The target is 2,3,4,5-tetrahydropyridine-2,6-dicarboxylate N-acetyltransferase.

Target sequence: MIYRLGDRAVEIQGEDWFVADSASVMGAVVLMNNASVWFNAVIRGDHELITIGEDSNVQDGAVLHTDPGYKLTLGKGVTVGHKVMLHGCEVGDYSLIGINAVVMNGAKIGKHCIIGANALIPEGKVIPDGSVVMGSPGKVVKEIAEPQKKLLELSAAHYVQNFKRFKKELVVDERFV

Starting binder: MSEEEKQLLNQQRLAAIFIEAFDERDYELIQAGESQERTEEIVIYWLDLMSEAYEAAEAGDEETFNRLVEKIRSS

Structure prediction before any mutation:
């Protein structure tokens, strides 16, 4: 469901997008072309602008929020895993945020990063481009390889195809109404 | 199917495996009580296998690609 909060309205910048019925997307939020927001996700734009970049996906149960002075910006082709908590941070193009990870205010994650499941990225932490990060608190454990960068890009494209399928094929099953 | 079409198909199959396995792999290890250090070793090894499989797909080496995919799915 997409909501307006007074004069704060969600902006669509693209020809196609997806917001699951059980998702809650409200206020100062930009959805760029091929952005998708999945079931039970919460994107609450009641403070700073939240931007969901082109081809990016926000998976089931993720929470995106901000504090005053901390915009939230996802680049192109970003994957936000299930139950991820993003708060007032920046995530560079084609990065993957693993299941249940937490990224705090002012953190800056570079391009083509892999943030491991359950990782904690503390306030103001800067993660260089091409980092594989694991643990709580998160540490860089290796540099991403070129084939892995390609896999991240293909994965984002796969989620774009998947939301287009859901828009076409997901319907109420009348047997259970 | 042309060699180029097969290479692209295998790259797409590998991307789907990457999505499925990576989204849950390290989370499942942690939930099963694996140490952080052991989880890191396993995930790094798995990422290296994914890289090798991608390169095999790009080179059109079907035999190597299929062997590596089987290894990825069993690890």
């Amino acid at each position: 469901m997409i909501y307006r909060l007074g004069d704060r309205a969600v902006e669509i910048q693209g020809e196609d997008w997806f917001v699951a019925d059980s998702a809650s997307v409200m206020g100062a939020v930009v959805l760029m072309n091929n952005a998708s927001v999945w079931f039970n996700a919460v994107i609450r734009g009641d403070h700073e602008l939240i931007t969901i970049g082109e081809d990016s996906n926000v998976q089931d149960g993720a929470v995106l929020h901000t504090d005053p002075g901390y915009k939230l910006t996802l680049g192109k082709g970003v994957t936000v895993g299930h139950k991820v908590m993003l708060h007032g941070c920046e995530v560079g193009d084609y990065s993957l945020i693993g299941i249940n990870a937490v990224v705090m205010n002012g953190a800056k994650i570079g391009k083509h990063c892999i943030i491991g499941a359950n990782a904690l990225i503390p306030e103001g932490k800067v993660i260089p481009d091409g980092s594989v990060v694991m643990g709580s608190p998160g540490k860089v454990v290796k540099e991403i390889a070129e084939p892995q960068k390609k896999l991240l890009e293909l994965s984002a494209a796969h989620y774009v195809q998947n939301f287009k399928r859901f828009k076409k094929e997901l319907v109420v099953d009348e047997r259970f109404v | 199917m042309s060699e180029e079409e097969k290479q692209l198909l295998n790259q797409q199959r590998l991307a789907a495996i990457f999505i499925e396995a990576f989204d849950e792999r390290d989370y499942e290890l942690i939930q099963a009580g694996e140490s952080q250090e052991r989880t890191e070793e396993i995930v790094i090894y798995w990422l290296d296998l994914m890289s090798e499989a991608y390169e095999a797909a790009e080179a059109g080496d079907e035999e190597t690609f299929n062997r590596l995919v089987e290894k990825i799915r069993s690890s």

All structures and binding effects here are computed predictions, not experimental measurements.

What do the swaps Phe22Tyr and Tyr54Asp do to the starting binder? Phe22, in its first helix, rests on target Leu96 and Ile114. Tyr54, in its second, covers target Pro147, Lys150 and Leu151.

Result: Computed binding goes down sharply. Tyr22 keeps the same neighbors, while Asp54 forms a salt bridge with target Lys150 but leaves Leu151. The charge pair probably cannot replace the ring's packing.

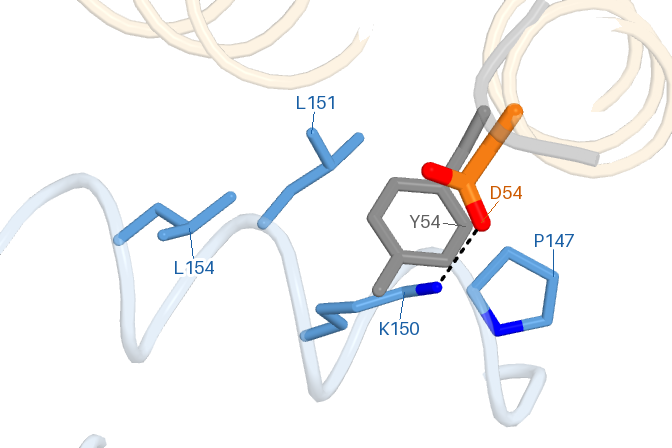
Tyr54Asp beside target Pro147, Lys150, Leu151 and Leu154, with the old side chain gray, the new one orange and target residues blue. In every panel, a dashed line is a polar contact in that particular model; the text follows the consensus of the predictions, so the two can differ.

How does the starting binder respond to Glu24Arg and Leu47Tyr? Glu24 grazes target Ile99. Leu47 lies against target Val132, and its backbone hydrogen-bonds to Gln148.

Result: The predicted loss is large. Arg24 remains peripheral, and Tyr47 adds packing against target Ile114 and Gln148. The contacts offer no clear explanation.

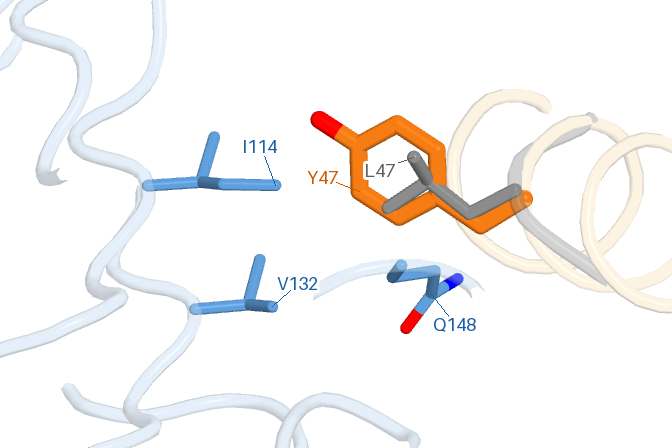
Leu47Tyr with target Ile114, Val132 and Gln148.

What happens with Gln7Arg, Asp26Val and Ile44Phe? Gln7 has no stable target contact, Asp26 hydrogen-bonds to the backbone of target Ala117, and Ile44 meets target Val141 and Lys142.

Result: Predicted affinity increases, and this mutant becomes the running best. Arg7 stays off the target, Val26 touches Ala117 without the hydrogen bond, and binder Asp48 loses its salt bridge to Lys142. Phe44 may cover target Val141 and the hydrocarbon stem of Lys142 more fully, though no swap is tested alone.

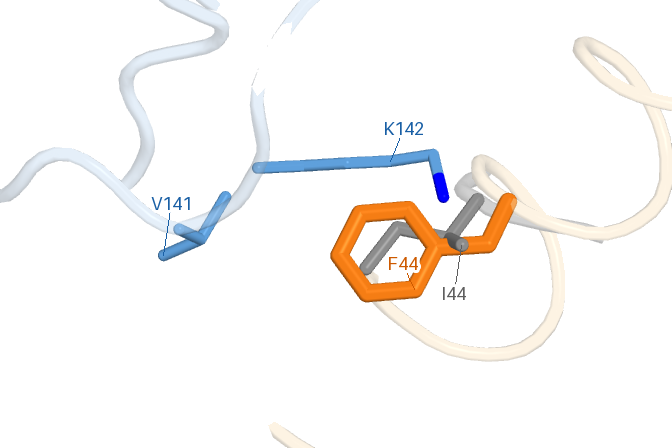
Ile44Phe with target Val141 and Lys142.

Where do Asp23Glu, Leu47Tyr and Ser51Tyr take the running best? Asp23 brushes target Ile99. Leu47 and Ser51 both hydrogen-bond to target Gln148, and Ser51 also touches Pro147.

Result: Computed binding drops steeply. Glu23 gains a hydrogen bond to target Tyr159, and Tyr47 one to the Ala145 backbone, but Tyr51 loses serine's bond to Gln148. Two rings a helical turn apart may crowd this surface.

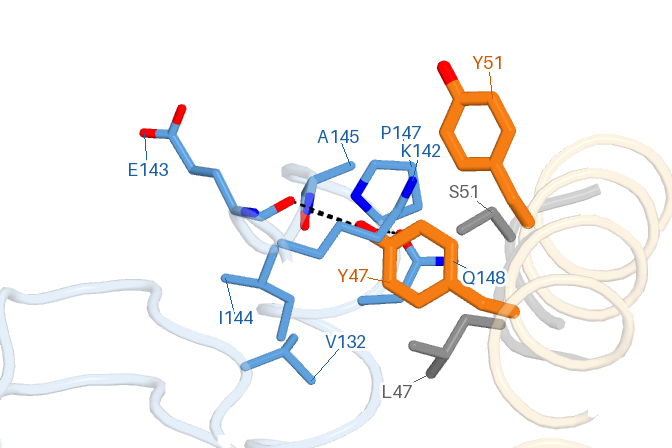
Leu47Tyr and Ser51Tyr near target Val132, Lys142, Ala145, Pro147 and Gln148.

What follows from Tyr27Lys, Glu40Gly and Asp48His? Tyr27 spans target Ile99, Asn100 and Ala117. Glu40 leans on target Met134 and Val141, and Asp48 just reaches Gln148.

Result: There is a large predicted loss, and the binder cannot be placed reliably. Removing the ring may cost packing, and glycine may loosen the second helix.

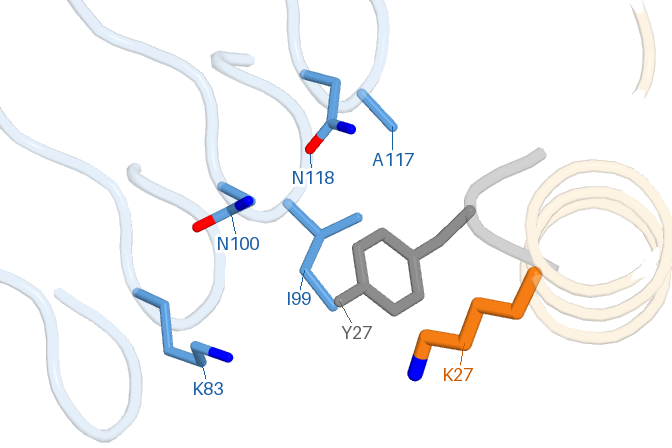
Tyr27Lys, overlaid on the earlier design's pose, near target Ile99, Asn100 and Ala117.

What is the effect of Asn10Glu, Gln12Met and Thr39Leu? Asn10 and Gln12, in the first helix, have no lasting target contact. Thr39, in the second, skims target Met134.

Result: Predicted affinity increases greatly, giving a new running best. Met12 settles on target Ala157 and His158, and Leu39 on Met134, while Glu10 makes no steady contact. Binder Leu9 and Arg13 now reach target Gln161 and His158, although some first-helix contacts fade. The two nonpolar side chains plausibly extend the buried surface, but their shares cannot be separated.

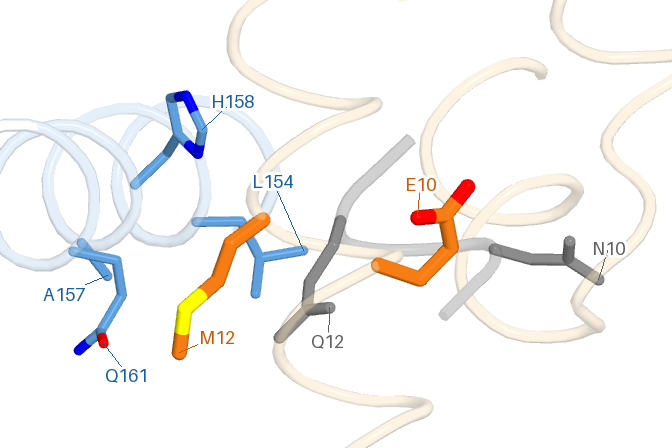
Gln12Met and Asn10Glu with target Leu154, Ala157, His158 and Gln161.

How do Leu8Ala, Ile19Val and Tyr54Glu compare? Leu8 grazes target Leu154, and Ile19 sits against Leu96, Leu151 and Ser155. Tyr54 covers target Pro147, Lys150, Leu151 and Leu154.

Result: Computed binding goes down. Glu54 pairs with target Lys150, but Leu154 slips away from both it and Ala8, and Val19 falls short of Leu96. Thinner coverage of these leucines is a likely cause.

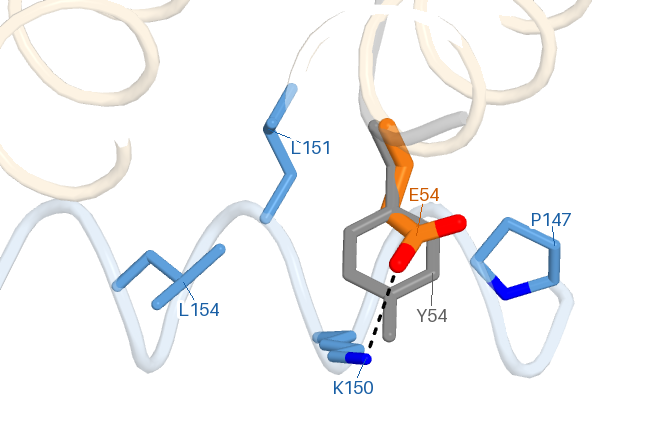
Tyr54Glu with target Pro147, Lys150, Leu151 and Leu154.

What comes of Glu20Ser and Asp23His? In the running best, Glu20 hydrogen-bonds to target Tyr159. Asp23 nestles against target Gly98 and Ile99, bonding to the latter's backbone.

Result: Predicted affinity decreases sharply. Ser20 loses steady contact, and His23 adds packing on target Leu96 but gives up the backbone bond. Losing both polar links probably outweighs that packing.

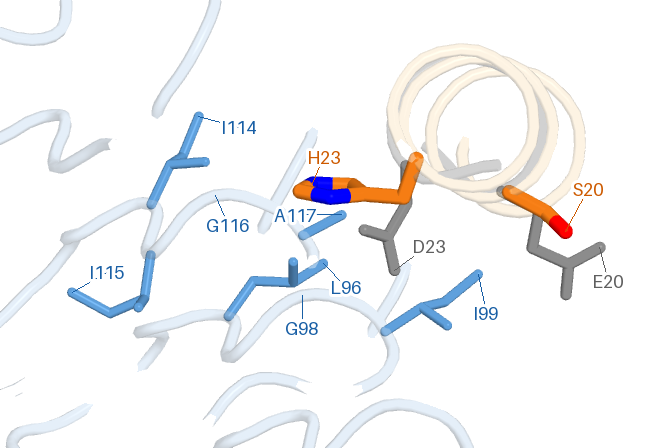
Asp23His and Glu20Ser near target Leu96, Gly98 and Ile99.

How does the binder fare with Asp23Ala, Gln36Leu and Glu40Pro? Asp23 holds the backbone of target Ile99, Gln36 brushes target Met134 and Gly135, and Glu40 rests on Met134 and Val141.

Result: A large predicted loss comes with no dependable binding arrangement. Alanine's side chain cannot hydrogen-bond, and proline may distort the second helix.

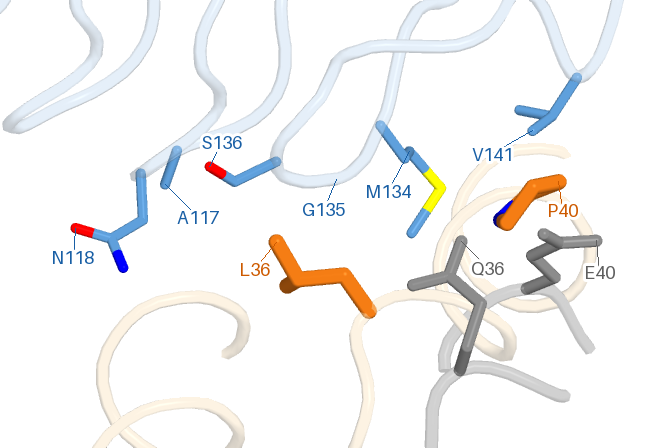
Glu40Pro and Gln36Leu, overlaid on the earlier design's pose, near target Met134, Gly135 and Val141.

What about Asp23Leu, Ile30Tyr and Tyr54Glu? Asp23 bonds to the target's Ile99 backbone, Ile30 touches target Asn118, and Tyr54 covers the helical patch around target Leu151.

Result: Computed binding goes far down. Tyr30 keeps its neighbor, but Leu23 packs only on target Leu96, and Glu54 loses Leu154 without gaining a salt bridge. Binder residues 24, 26 and 27 also shed contacts, suggesting that Asp23 helps seat this stretch of helix.

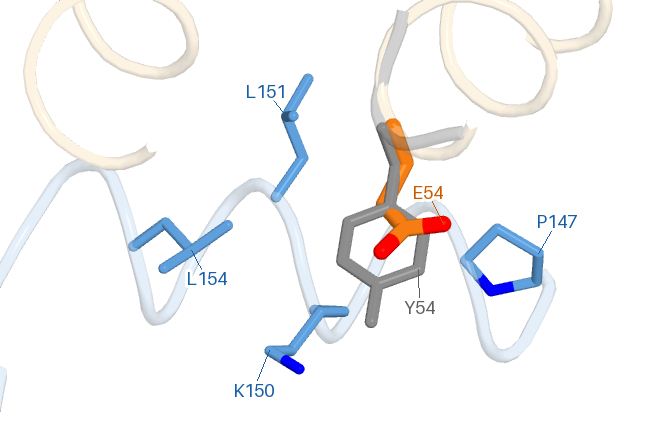
Tyr54Glu beside target Pro147, Lys150, Leu151 and Leu154.

What changes with Ala15Glu, Glu20Ile and Phe22Trp? Ala15 tucks against target Leu151, Leu154 and Ser155. Glu20 bonds to target Tyr159, and Phe22 now only skims Ile114.

Result: Predicted affinity decreases by a wide margin. Neither Glu15 nor Trp22 holds a target contact, Ile20 touches Tyr159 without bonding, and binder Ile19 loses packing. A longer, charged side chain probably fits poorly in alanine's snug, largely nonpolar site.

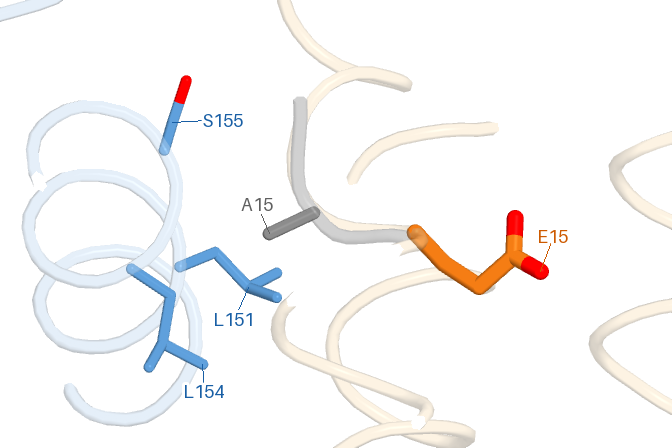
Ala15Glu with target Leu151, Leu154 and Ser155.

What do Asp23Asn, Leu47Ile and Tyr54Phe bring? Asp23 bonds to the target's Ile99 backbone, Leu47 meets target Val132, Lys142 and Gln148, and Tyr54 covers the patch around target Leu151.

Result: This is a predicted loss. Asn23 and Ile47 retain their contacts, while Phe54 no longer packs on Leu151. So small a shift leaves the cause uncertain.

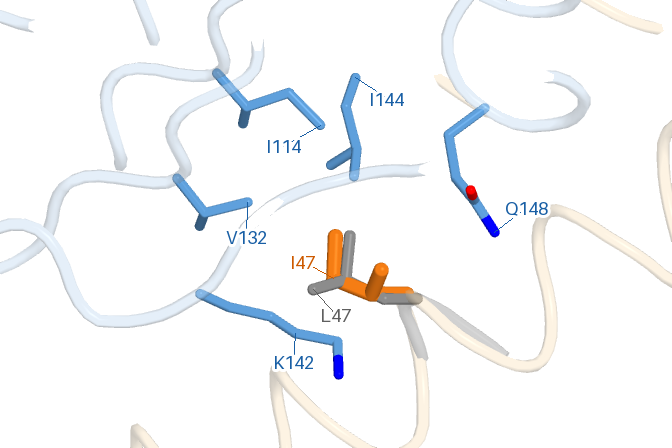
Leu47Ile near target Val132, Lys142 and Gln148.

What happens on making Ala57Val and Ile72Val? Neither Ala57, in the second helix, nor Ile72, in the third, steadily touches the target.

Result: Computed binding goes up, and both swaps join the running best. Val57 lightly touches target Leu151 and Leu154, while Val72 stays away. Extra cover for these leucines may help, as might altered packing within the binder.

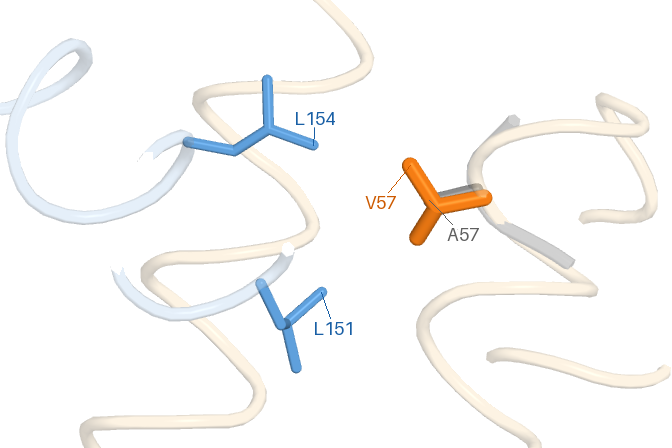
Ala57Val with target Leu151 and Leu154.

Where do Tyr27Gln, Val43Leu and Asp48Tyr lead? Tyr27 spans target Ile99, Asn100 and Ala117, Val43 rests on target Met134, and Asp48 grazes Gln148.

Result: The mutant shows a large predicted loss. Gln27 retains only target Ile99, Leu43 still meets Met134, and Tyr48 finds no steady partner. As with lysine earlier, a flexible chain at 27 may be a poor substitute for the broad ring.

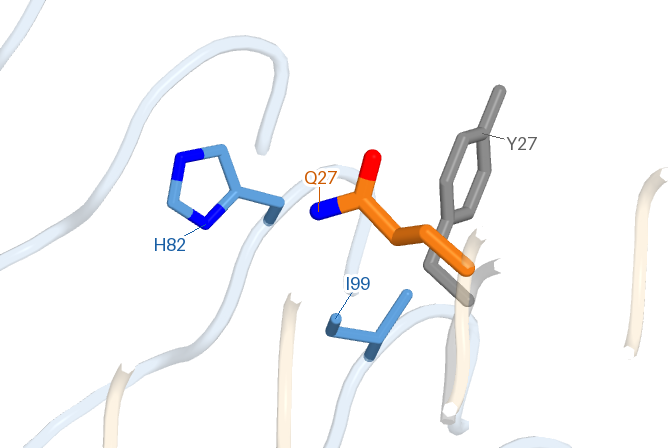
Tyr27Gln near target His82 and Ile99, with the old binder overlaid on the new pose.

How do Phe18Ile, Asp23Val and Gln31Tyr play out? Phe18 lies on target Leu151, Asp23 bonds to the target's Ile99 backbone, and Gln31 brushes target Asn118.

Result: Predicted affinity decreases. Ile18 keeps Leu151, and Tyr31 only skims target Asn100 and Asn118. Val23 packs on target Leu96 and Ile99 without the hydrogen bond, and binder residues 19, 24 and 26 lose contacts, again suggesting an anchoring role for Asp23.

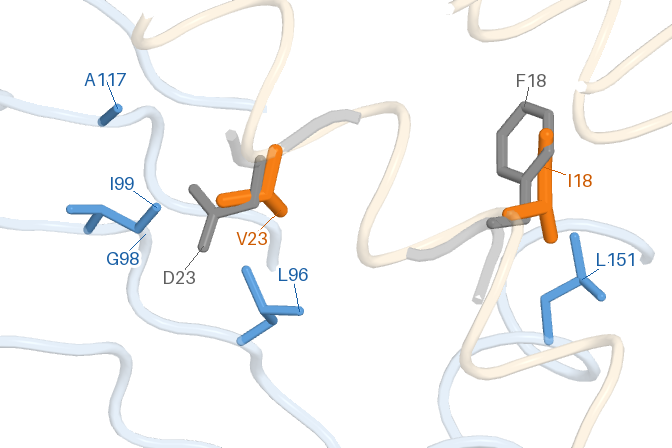
Asp23Val and Phe18Ile with target Leu96, Gly98, Ile99, Ala117 and Leu151.

What is the effect of Ala16Thr, Glu20Asp and Val26Asp? Ala16 touches target Ser155 and His158, Glu20 bonds to target Tyr159, and Val26 rests on Ala117.

Result: Computed binding is essentially unchanged, and the running best stands. Thr16 hydrogen-bonds to target Ser155 and Asp26 to the Ala117 backbone, but the shorter Asp20 loses the Tyr159 bond. These changes may cancel.

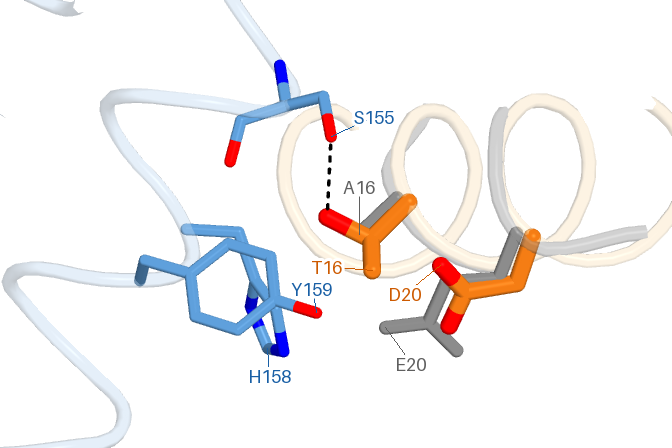
Ala16Thr and Glu20Asp with target Ser155, His158 and Tyr159.

The best design overall carries Gln7Arg, Asn10Glu, Gln12Met, Asp26Val, Thr39Leu, Ile44Phe, Ala57Val and Ile72Val. Its modelled interface is confident, and its predicted affinity is far above the starting binder's.

Final binder: MSEEEKRLLEQMRLAAIFIEAFDERVYELIQAGESQERLEEIVFYWLDLMSEAYEAVEAGDEETFNRLVEKVRSS

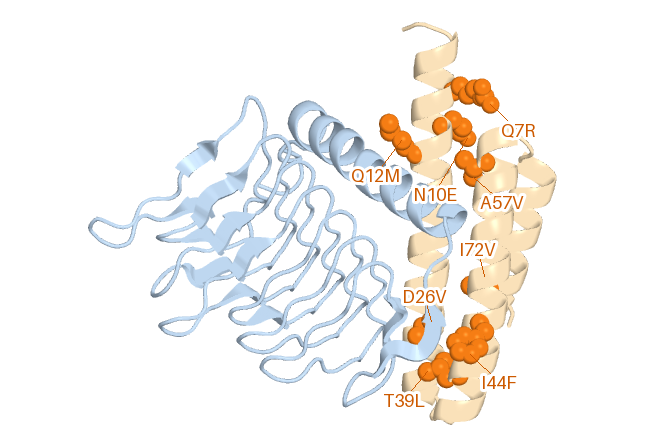
The final complex, with the target pale blue, the binder pale orange and side chains that differ from the start as orange spheres.

The predictions favor broad, mostly nonpolar packing from two binder helices, though every mutant combines swaps, so single-position preferences are inferences. Along the target helix bearing Leu151, Leu154 and His158, they favor binder Met12, a small Ala15, hydrophobic Phe18 and Ile19, aromatic Tyr54 and a modest Val57. Over the target strands bearing Val132, Met134 and Val141, they favor binder Leu39, Val43, Phe44 and Leu47, with Glu40 retained.

The favored polar links are binder Asp23 to the target's Ile99 backbone, Glu20 to target Tyr159 and Ser51 to target Gln148, while the binder's Tyr27 ring covers the target loops at Ile99 and Ala117. The predictions argue against replacing Asp23, putting acids at binder positions 15 or 54, tyrosine at 47 or 51, flexible polar chains at 27, and glycine or proline at 40.